Side-chain replacements in a minibinder against a Spirosoma protein

The target is a DUF4468 domain-containing protein from Spirosoma.

Target sequence: MNARVYLFLVLACLSGKPVSAQWRLLYHSQDINKQQDTSHTTNQITSIESRGVLSKYLVVQYAQIKRKLIAKKSVWGLVDGQGAIWRSYQKELFLVLRYNGGWVEYVVNRPVRTRLTATYAASMYSRTLDSKITSSWTKAMEEIPPGHISR

Starting binder: MEKLLRFLSPILVNVQDKESYVFIKVLKSKFTPEIEARVREIFREMQRETGLYERVTIFPKGDFINIIIIKINPQ

The predicted pose of the binder on its target:
Amino acid sequence: MNARVYLFLVLACLSGKPVSAQWRLLYHSQDINKQQDTSHTTNQITSIESRGVLSKYLVVQYAQIKRKLIAKKSVWGLVDGQGAIWRSYQKELFLVLRYNGGWVEYVVNRPVRTRLTATYAASMYSRTLDSKITSSWTKAMEEIPPGHISR
Amino acid sequence: MEKLLRFLSPILVNVQDKESYVFIKVLKSKFTPEIEARVREIFREMQRETGLYERVTIFPKGDFINIIIIKINPQ
């Protein structure tokens, strides 16, 4: 880790402000680990928002140019201002919680018909960062027998 | 976690505390920069005191702000 970068992060924490990361769009899952993406040098993104339930577009705000509507289907996902990774799938944003060697775990905020008129969080899973997301952890596990493969 | 939820109670819509995360939804219209700063301060305190929480992210969606706390090693 670069000592200069580490120092900046520590100072931001001491100020009482949230630790900021650079908002960015991820056009491919491989872009999670890339230092540089395709849109990098001039128009810093200041926020990304999902406008509504199952909307087709992300609202991307920039520091110096007009906001843009970016199709959810045109990106793999995004990194938010806190460094969290979100996957775009079927017009929803899925927060990537972790990848643990066999699948990816997510949480998604779904629209609800409950009396509270609230959305609810649901756990979701996929085998890879690019595979289908499913609510059934058991379906994902059926391909990895407990402790042994040779059965 | 009690302290955070008590602080948020005037604007709180929903809480789901699960094995891997805590998902908190609050009214966007009542969510101020001062409240955000206090949330982050309380989160750091929770993180230090319990060792159970890895990070927090705050993401606007529609009329709400989602506050999502990711847990360390949910096993």

All structures and binding effects here are computed predictions, and none has been measured.

Problem: Each design alters the template, the best binder so far, initially the starting sequence. Binder Y21, on strand 2, rests against target L97, V107 and A121. Is Y21→F likely to make the binder stickier?

Solution: Yes, it is predicted to be stickier, and this becomes the template. F21 keeps V107 and A121 but leaves L97. The binder shifts, its E54 and S20 backbone bonding to target R98 and its T57 meeting target L95. Shedding the hydroxyl may suit this nonpolar patch.

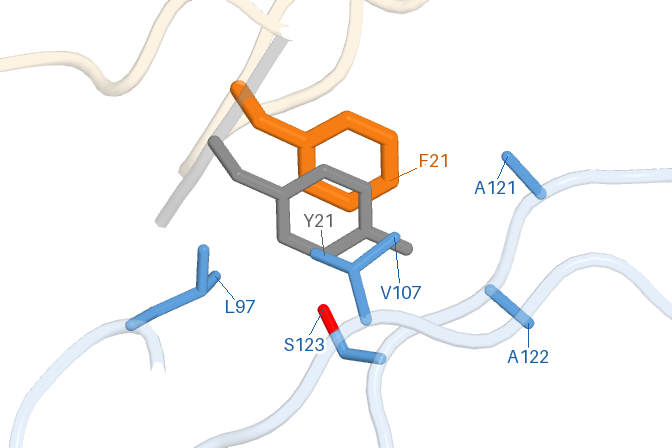
Y21→F with target L97, V107 and A121; the old side chain is gray, the new one orange and target residues blue. The close-ups each come from a single predicted structure, whose polar contacts are dashed; the text goes by what most predictions agree on, which may be fewer bonds.

Problem: Binder loop residue S20 hydrogen-bonds to target E105 and, through its backbone, to target R98. How would binding shift with S20→W?

Solution: It is predicted to weaken, so S20 stays. Tryptophan lies against target L97 and R98, but both hydrogen bonds disappear and the binder moves. The large ring may be hard to accommodate.

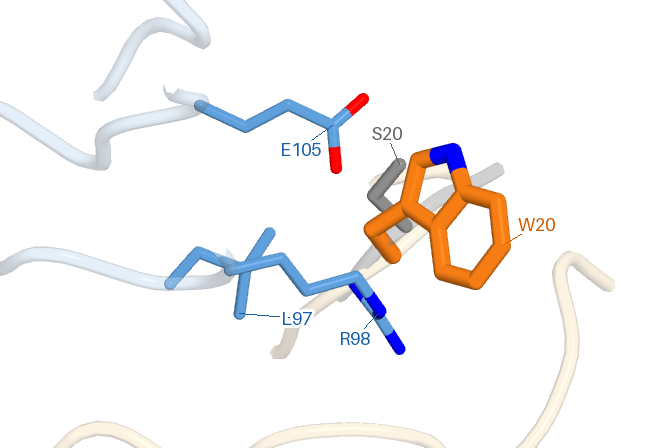
S20→W with target L97, R98 and E105.

Problem: Binder Q16, on strand 1, touches target Y120 and A121 and hydrogen-bonds to the latter's backbone. Binder E54, on strand 3, forms a salt bridge with target R98. Would you expect Q16→R + E54→S to help engagement?

Solution: No, the pair is expected to hinder it. R16 touches only A121, and S54 has no lasting contact. The shifted binder gains a salt bridge from K61 to target E92 but loses links to target L95, L97 and R98. Removing the acid may contribute, though neither replacement is isolated.

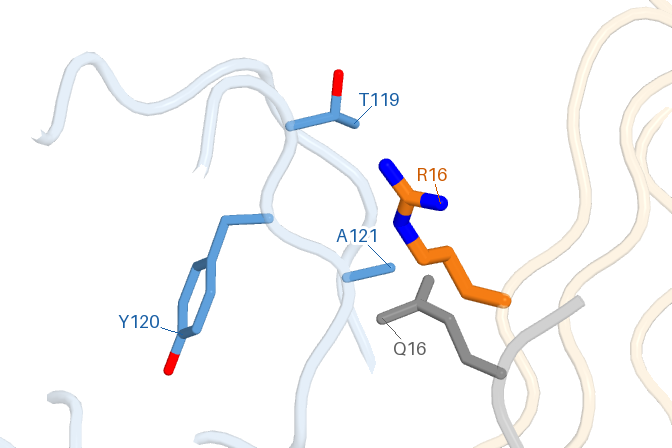
Q16→R with target T119, Y120 and A121.

Problem: Binder K25, on strand 2, hydrogen-bonds to target T119, while binder T57, on strand 3, touches target L95. In which direction does K25→Y + T57→M push binding?

Solution: Downward, in the prediction. Y25 lies against target A118 and T119, while M57 only grazes target Q82, A84 and L95. The binder moves, losing hydrogen bonds to target Q82, R98 and N109. Either bulkier side chain could be responsible.

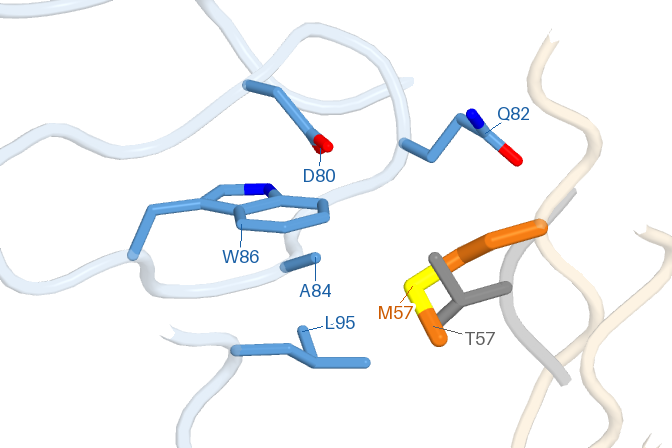
T57→M with target Q82, A84 and L95.

Problem: Binder loop residue N73 leans on target R98. Is N73→D a gain, a loss or neutral for binding?

Solution: Neutral, as modelled, so the template keeps N73. Aspartate holds the contact and adds a salt bridge to R98. The cost of drawing charges out of water may cancel their attraction.

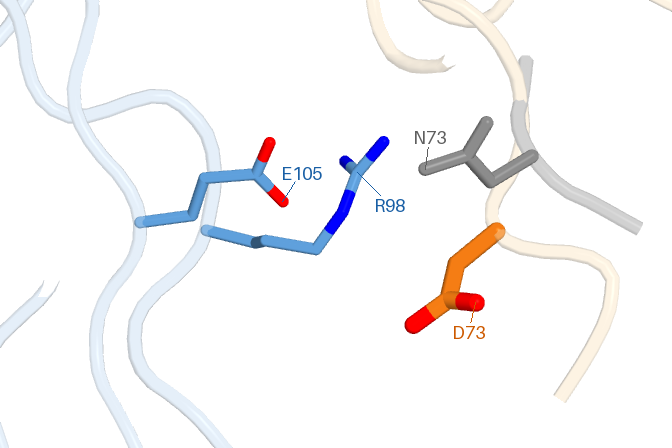
N73→D with target R98 and E105.

Problem: Binder E54 pairs with the positive charge of target R98. Can you tell how binding shifts, if at all, with E54→R?

Solution: Predicted binding shifts downward. Two positive charges now sit close together, and repulsion in place of attraction is the likely cause. The binder resettles, losing hydrogen bonds to target L97 and R98, and new contacts with target W23, E49 and L93 apparently fail to compensate.

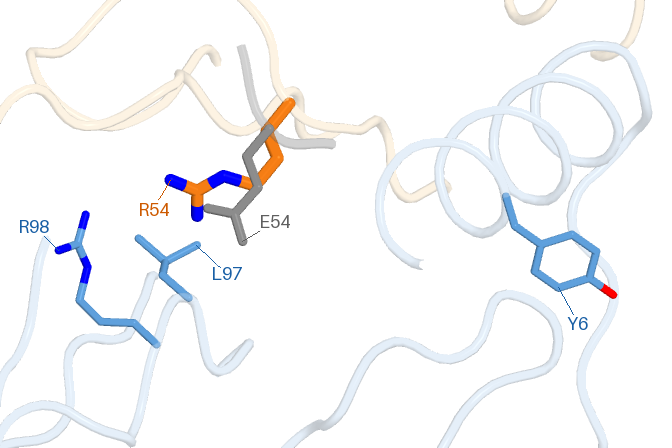
E54→R with target Y6, L97 and R98.

Problem: Binder Q16 engages target Y120 and A121, and binder N73 touches target R98. Is Q16→R + N73→Q likely to make the binder stickier?

Solution: No, it is predicted to be less sticky. Q73 still touches R98, but R16 only brushes target T119 and A121, and binder S20 loses its backbone bond to R98. Arginine at 16 appears in both unfavorable pairs involving this position and may fit poorly, though it is not tested alone.

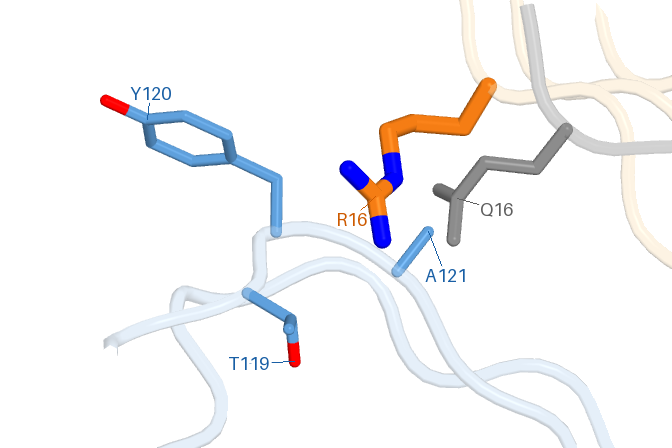
Q16→R beside target T119, Y120 and A121.

Problem: The amide of binder Q16 bonds to the backbone of target A121, beside Y120. How would binding shift with Q16→L?

Solution: Modelled binding hardly shifts, and Q16 stays. Leucine settles against target T119 and A121 as the binder moves, and binder S20 loses its backbone bond to target R98. Nonpolar contact may make up for the missing amide bond.

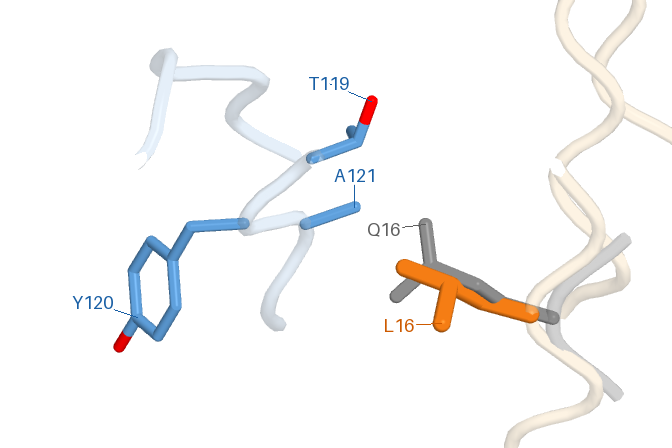
Q16→L with target T119, Y120 and A121.

Problem: Binder F23, on strand 2, lies against target N109 and A121. Would you expect F23→V to help engagement?

Solution: No, it is expected to hinder engagement. Valine reaches only A121. In the shifted binder, Q16 gains a bond to the backbone of target T119 and S20 loses its bond to target R98. Valine's branched shape may seat the strand differently, but the contacts leave the cause unclear.

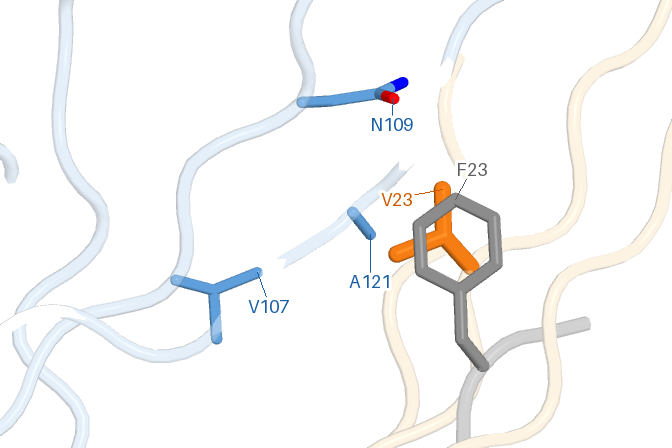
F23→V with target V107, N109 and A121.

Problem: Binder loop residue K18 just grazes target A121. In which direction does K18→I push binding?

Solution: Downward, as computed. Isoleucine merely brushes target S123, and binder K61 loses its bond to the backbone of target N109. A greasy side chain may gain little with so little to cover, though these faint contacts explain the result poorly.

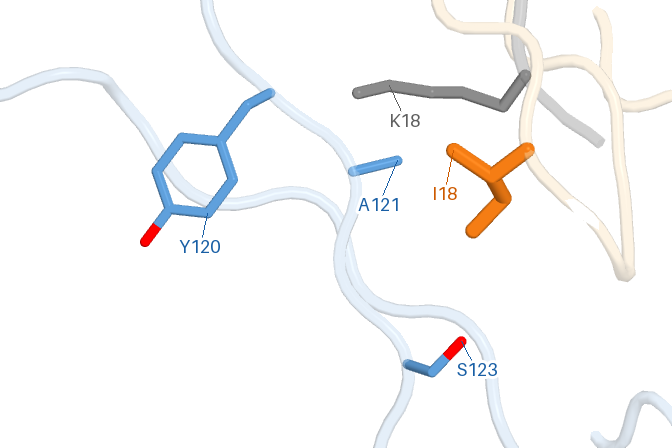
K18→I with target Y120, A121 and S123.

Problem: Binder I68, on strand 4, nestles against target L95 and V107. Would you label I68→D a gain, a loss or neutral?

Solution: A large predicted loss. No reliable bound arrangement emerges, so new contacts cannot be described. Burying a charge against these nonpolar side chains is probably very costly.

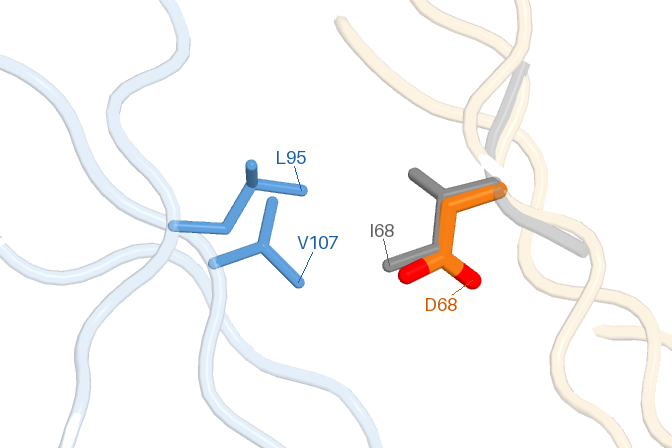
I68→D laid onto the template's pose, with target L95 and V107.

Problem: Binder K25 hydrogen-bonds to T119 in a target loop. Can you say how binding shifts, if at all, with K25→Q?

Solution: Predicted binding shifts upward, and Q25 joins F21 in the template. Glutamine rests against target A118, and binder N14 gains a bond to the backbone of target T119. Binder S20 loses its bond to target R98, and binder F23 leaves target N109. A shorter, uncharged side chain may sit more comfortably beside this loop.

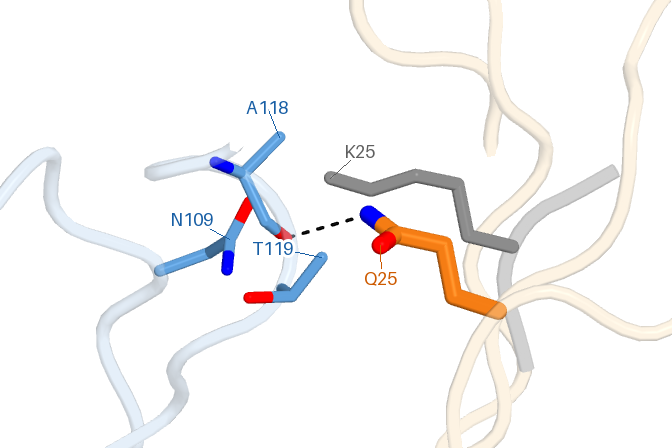
K25→Q with target N109, A118 and T119.

Problem: Binder Q16 touches target Y120 and bonds to the backbone of A121, while binder F21 covers target V107 and A121. Is Q16→M + F21→S likely to make the binder stickier?

Solution: No, it is predicted to be far less sticky, with no trustworthy placement on the target. Since position 16 tolerates leucine, losing the ring at 21 is the likelier cause, but the pair cannot prove it.

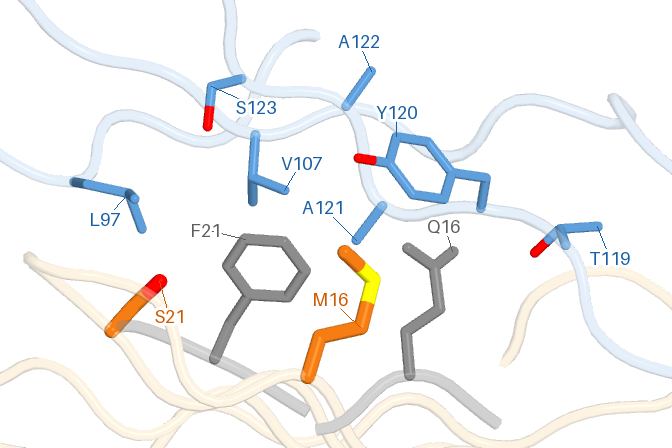
Q16→M + F21→S with target V107, Y120 and A121.

Problem: Binder F23 now touches only target A121, and binder T57 touches target L95. How would binding shift with F23→N + T57→V?

Solution: It is predicted to strengthen, and both replacements enter the template. N23 keeps A121, while V57 fits against target Q82, A84 and L95. Binder F59 gains target N109, though binder N14, Q25 and I68 lose their respective links to target T119, A118 and V107. Valine swaps threonine's hydroxyl for a methyl, which may suit this largely nonpolar spot, but the credit belongs to the pair.

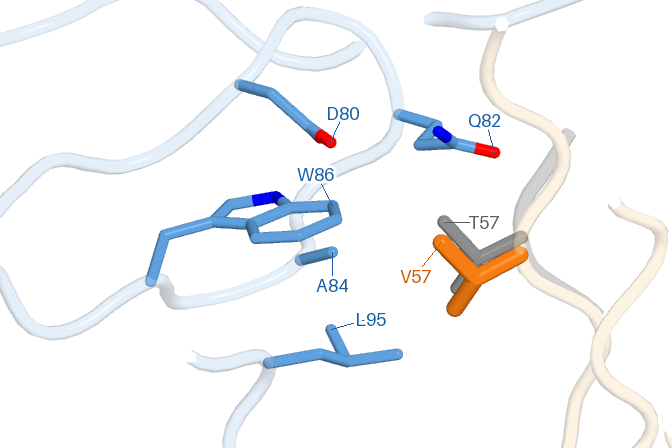
T57→V with target Q82, A84 and L95.

Problem: Binder loop residue D63 has no lasting contact with the target. Would you expect D63→S to help engagement?

Solution: No, modelled engagement seems unaffected, and D63 stays. Serine finds no steady partner either, probably because this position lies outside the interface.

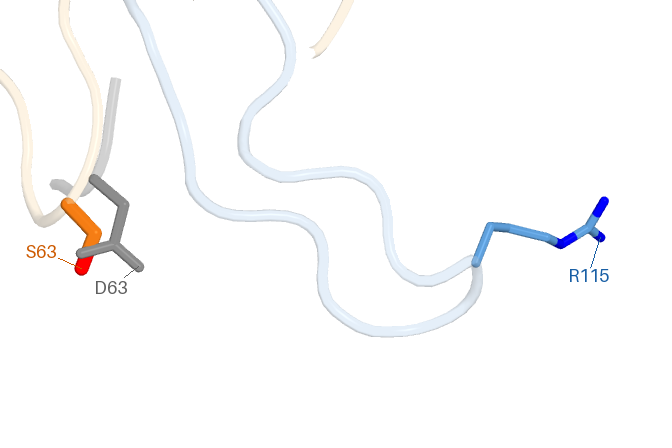
D63→S with target R115.

Problem: Binder I58, on strand 3, hydrogen-bonds through its backbone to target Q82, while binder D63 has no steady target partner. In which direction does I58→Q + D63→Q push binding?

Solution: Steeply downward, in the prediction. Neither glutamine holds a target contact, and the bond to Q82 goes, although binder K61 now touches target N109. Given the tolerance for serine at 63, I58→Q is the likelier cause, perhaps because isoleucine helps hold its strand in place.

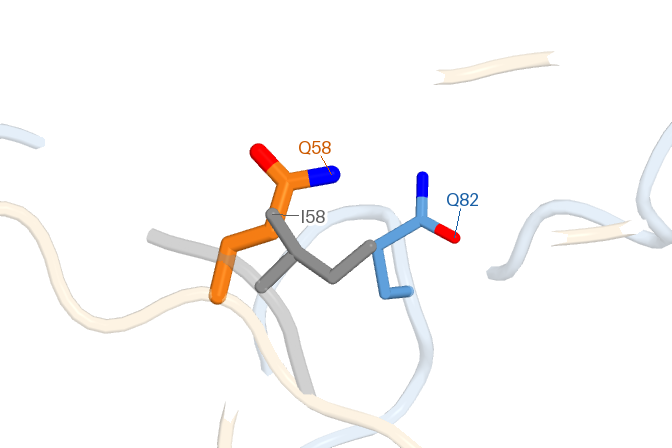
I58→Q with target Q82.

Problem: Binder F64, on strand 4, rests against target A118. Is F64→T a gain, a loss or neutral?

Solution: Neutral for predicted binding, so F64 stays. Threonine makes no lasting contact, while binder K61 picks up target N109. The ring's contact seems either minor or readily offset.

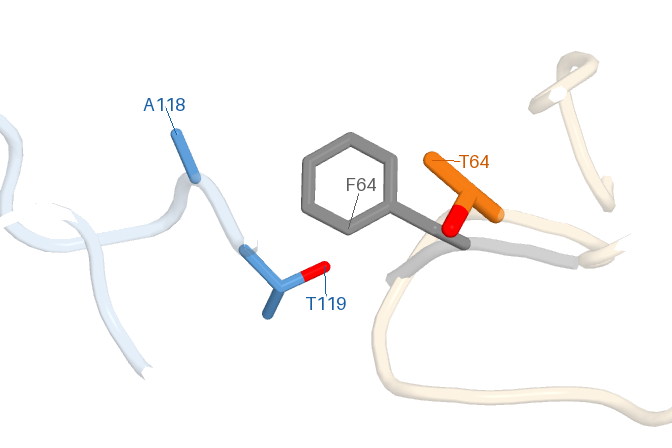
F64→T with target A118 and T119.

The best design carries Y21→F + F23→N + K25→Q + T57→V and is predicted to bind far better than the starting binder, with a confidently modelled interface.

Final binder: MEKLLRFLSPILVNVQDKESFVNIQVLKSKFTPEIEARVREIFREMQRETGLYERVVIFPKGDFINIIIIKINPQ

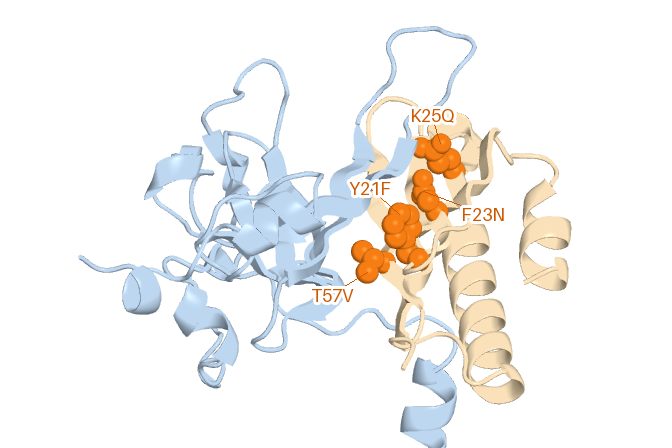
The final complex, with the target pale blue, the binder pale orange and side chains that differ from the start as orange spheres.

The predictions favor nonpolar side chains over the target's strands: phenylalanine at binder position 21 against target V107 and A121, and isoleucine at 68 against target L95. Compact valine at 57, against target Q82, A84 and L95, is favored together with asparagine at 23. Binder F59 and I70 cover target W86 and L97, though neither is varied.

Around these, the predictions favor an acid at binder position 54 facing target R98, and neutral glutamine at 25, which hydrogen-bonds to target T119 in the final model. Binder position 16 accepts glutamine or leucine, while 63, 64 and 73 each tolerate the single replacement tried.

On the binder, the predictions argue most strongly against an acid at 68 and, on the evidence of paired replacements, against polar substitutes for F21 or I58. They also disfavor tryptophan at 20, isoleucine at 18, valine at 23, and arginine at 54 and possibly at 16.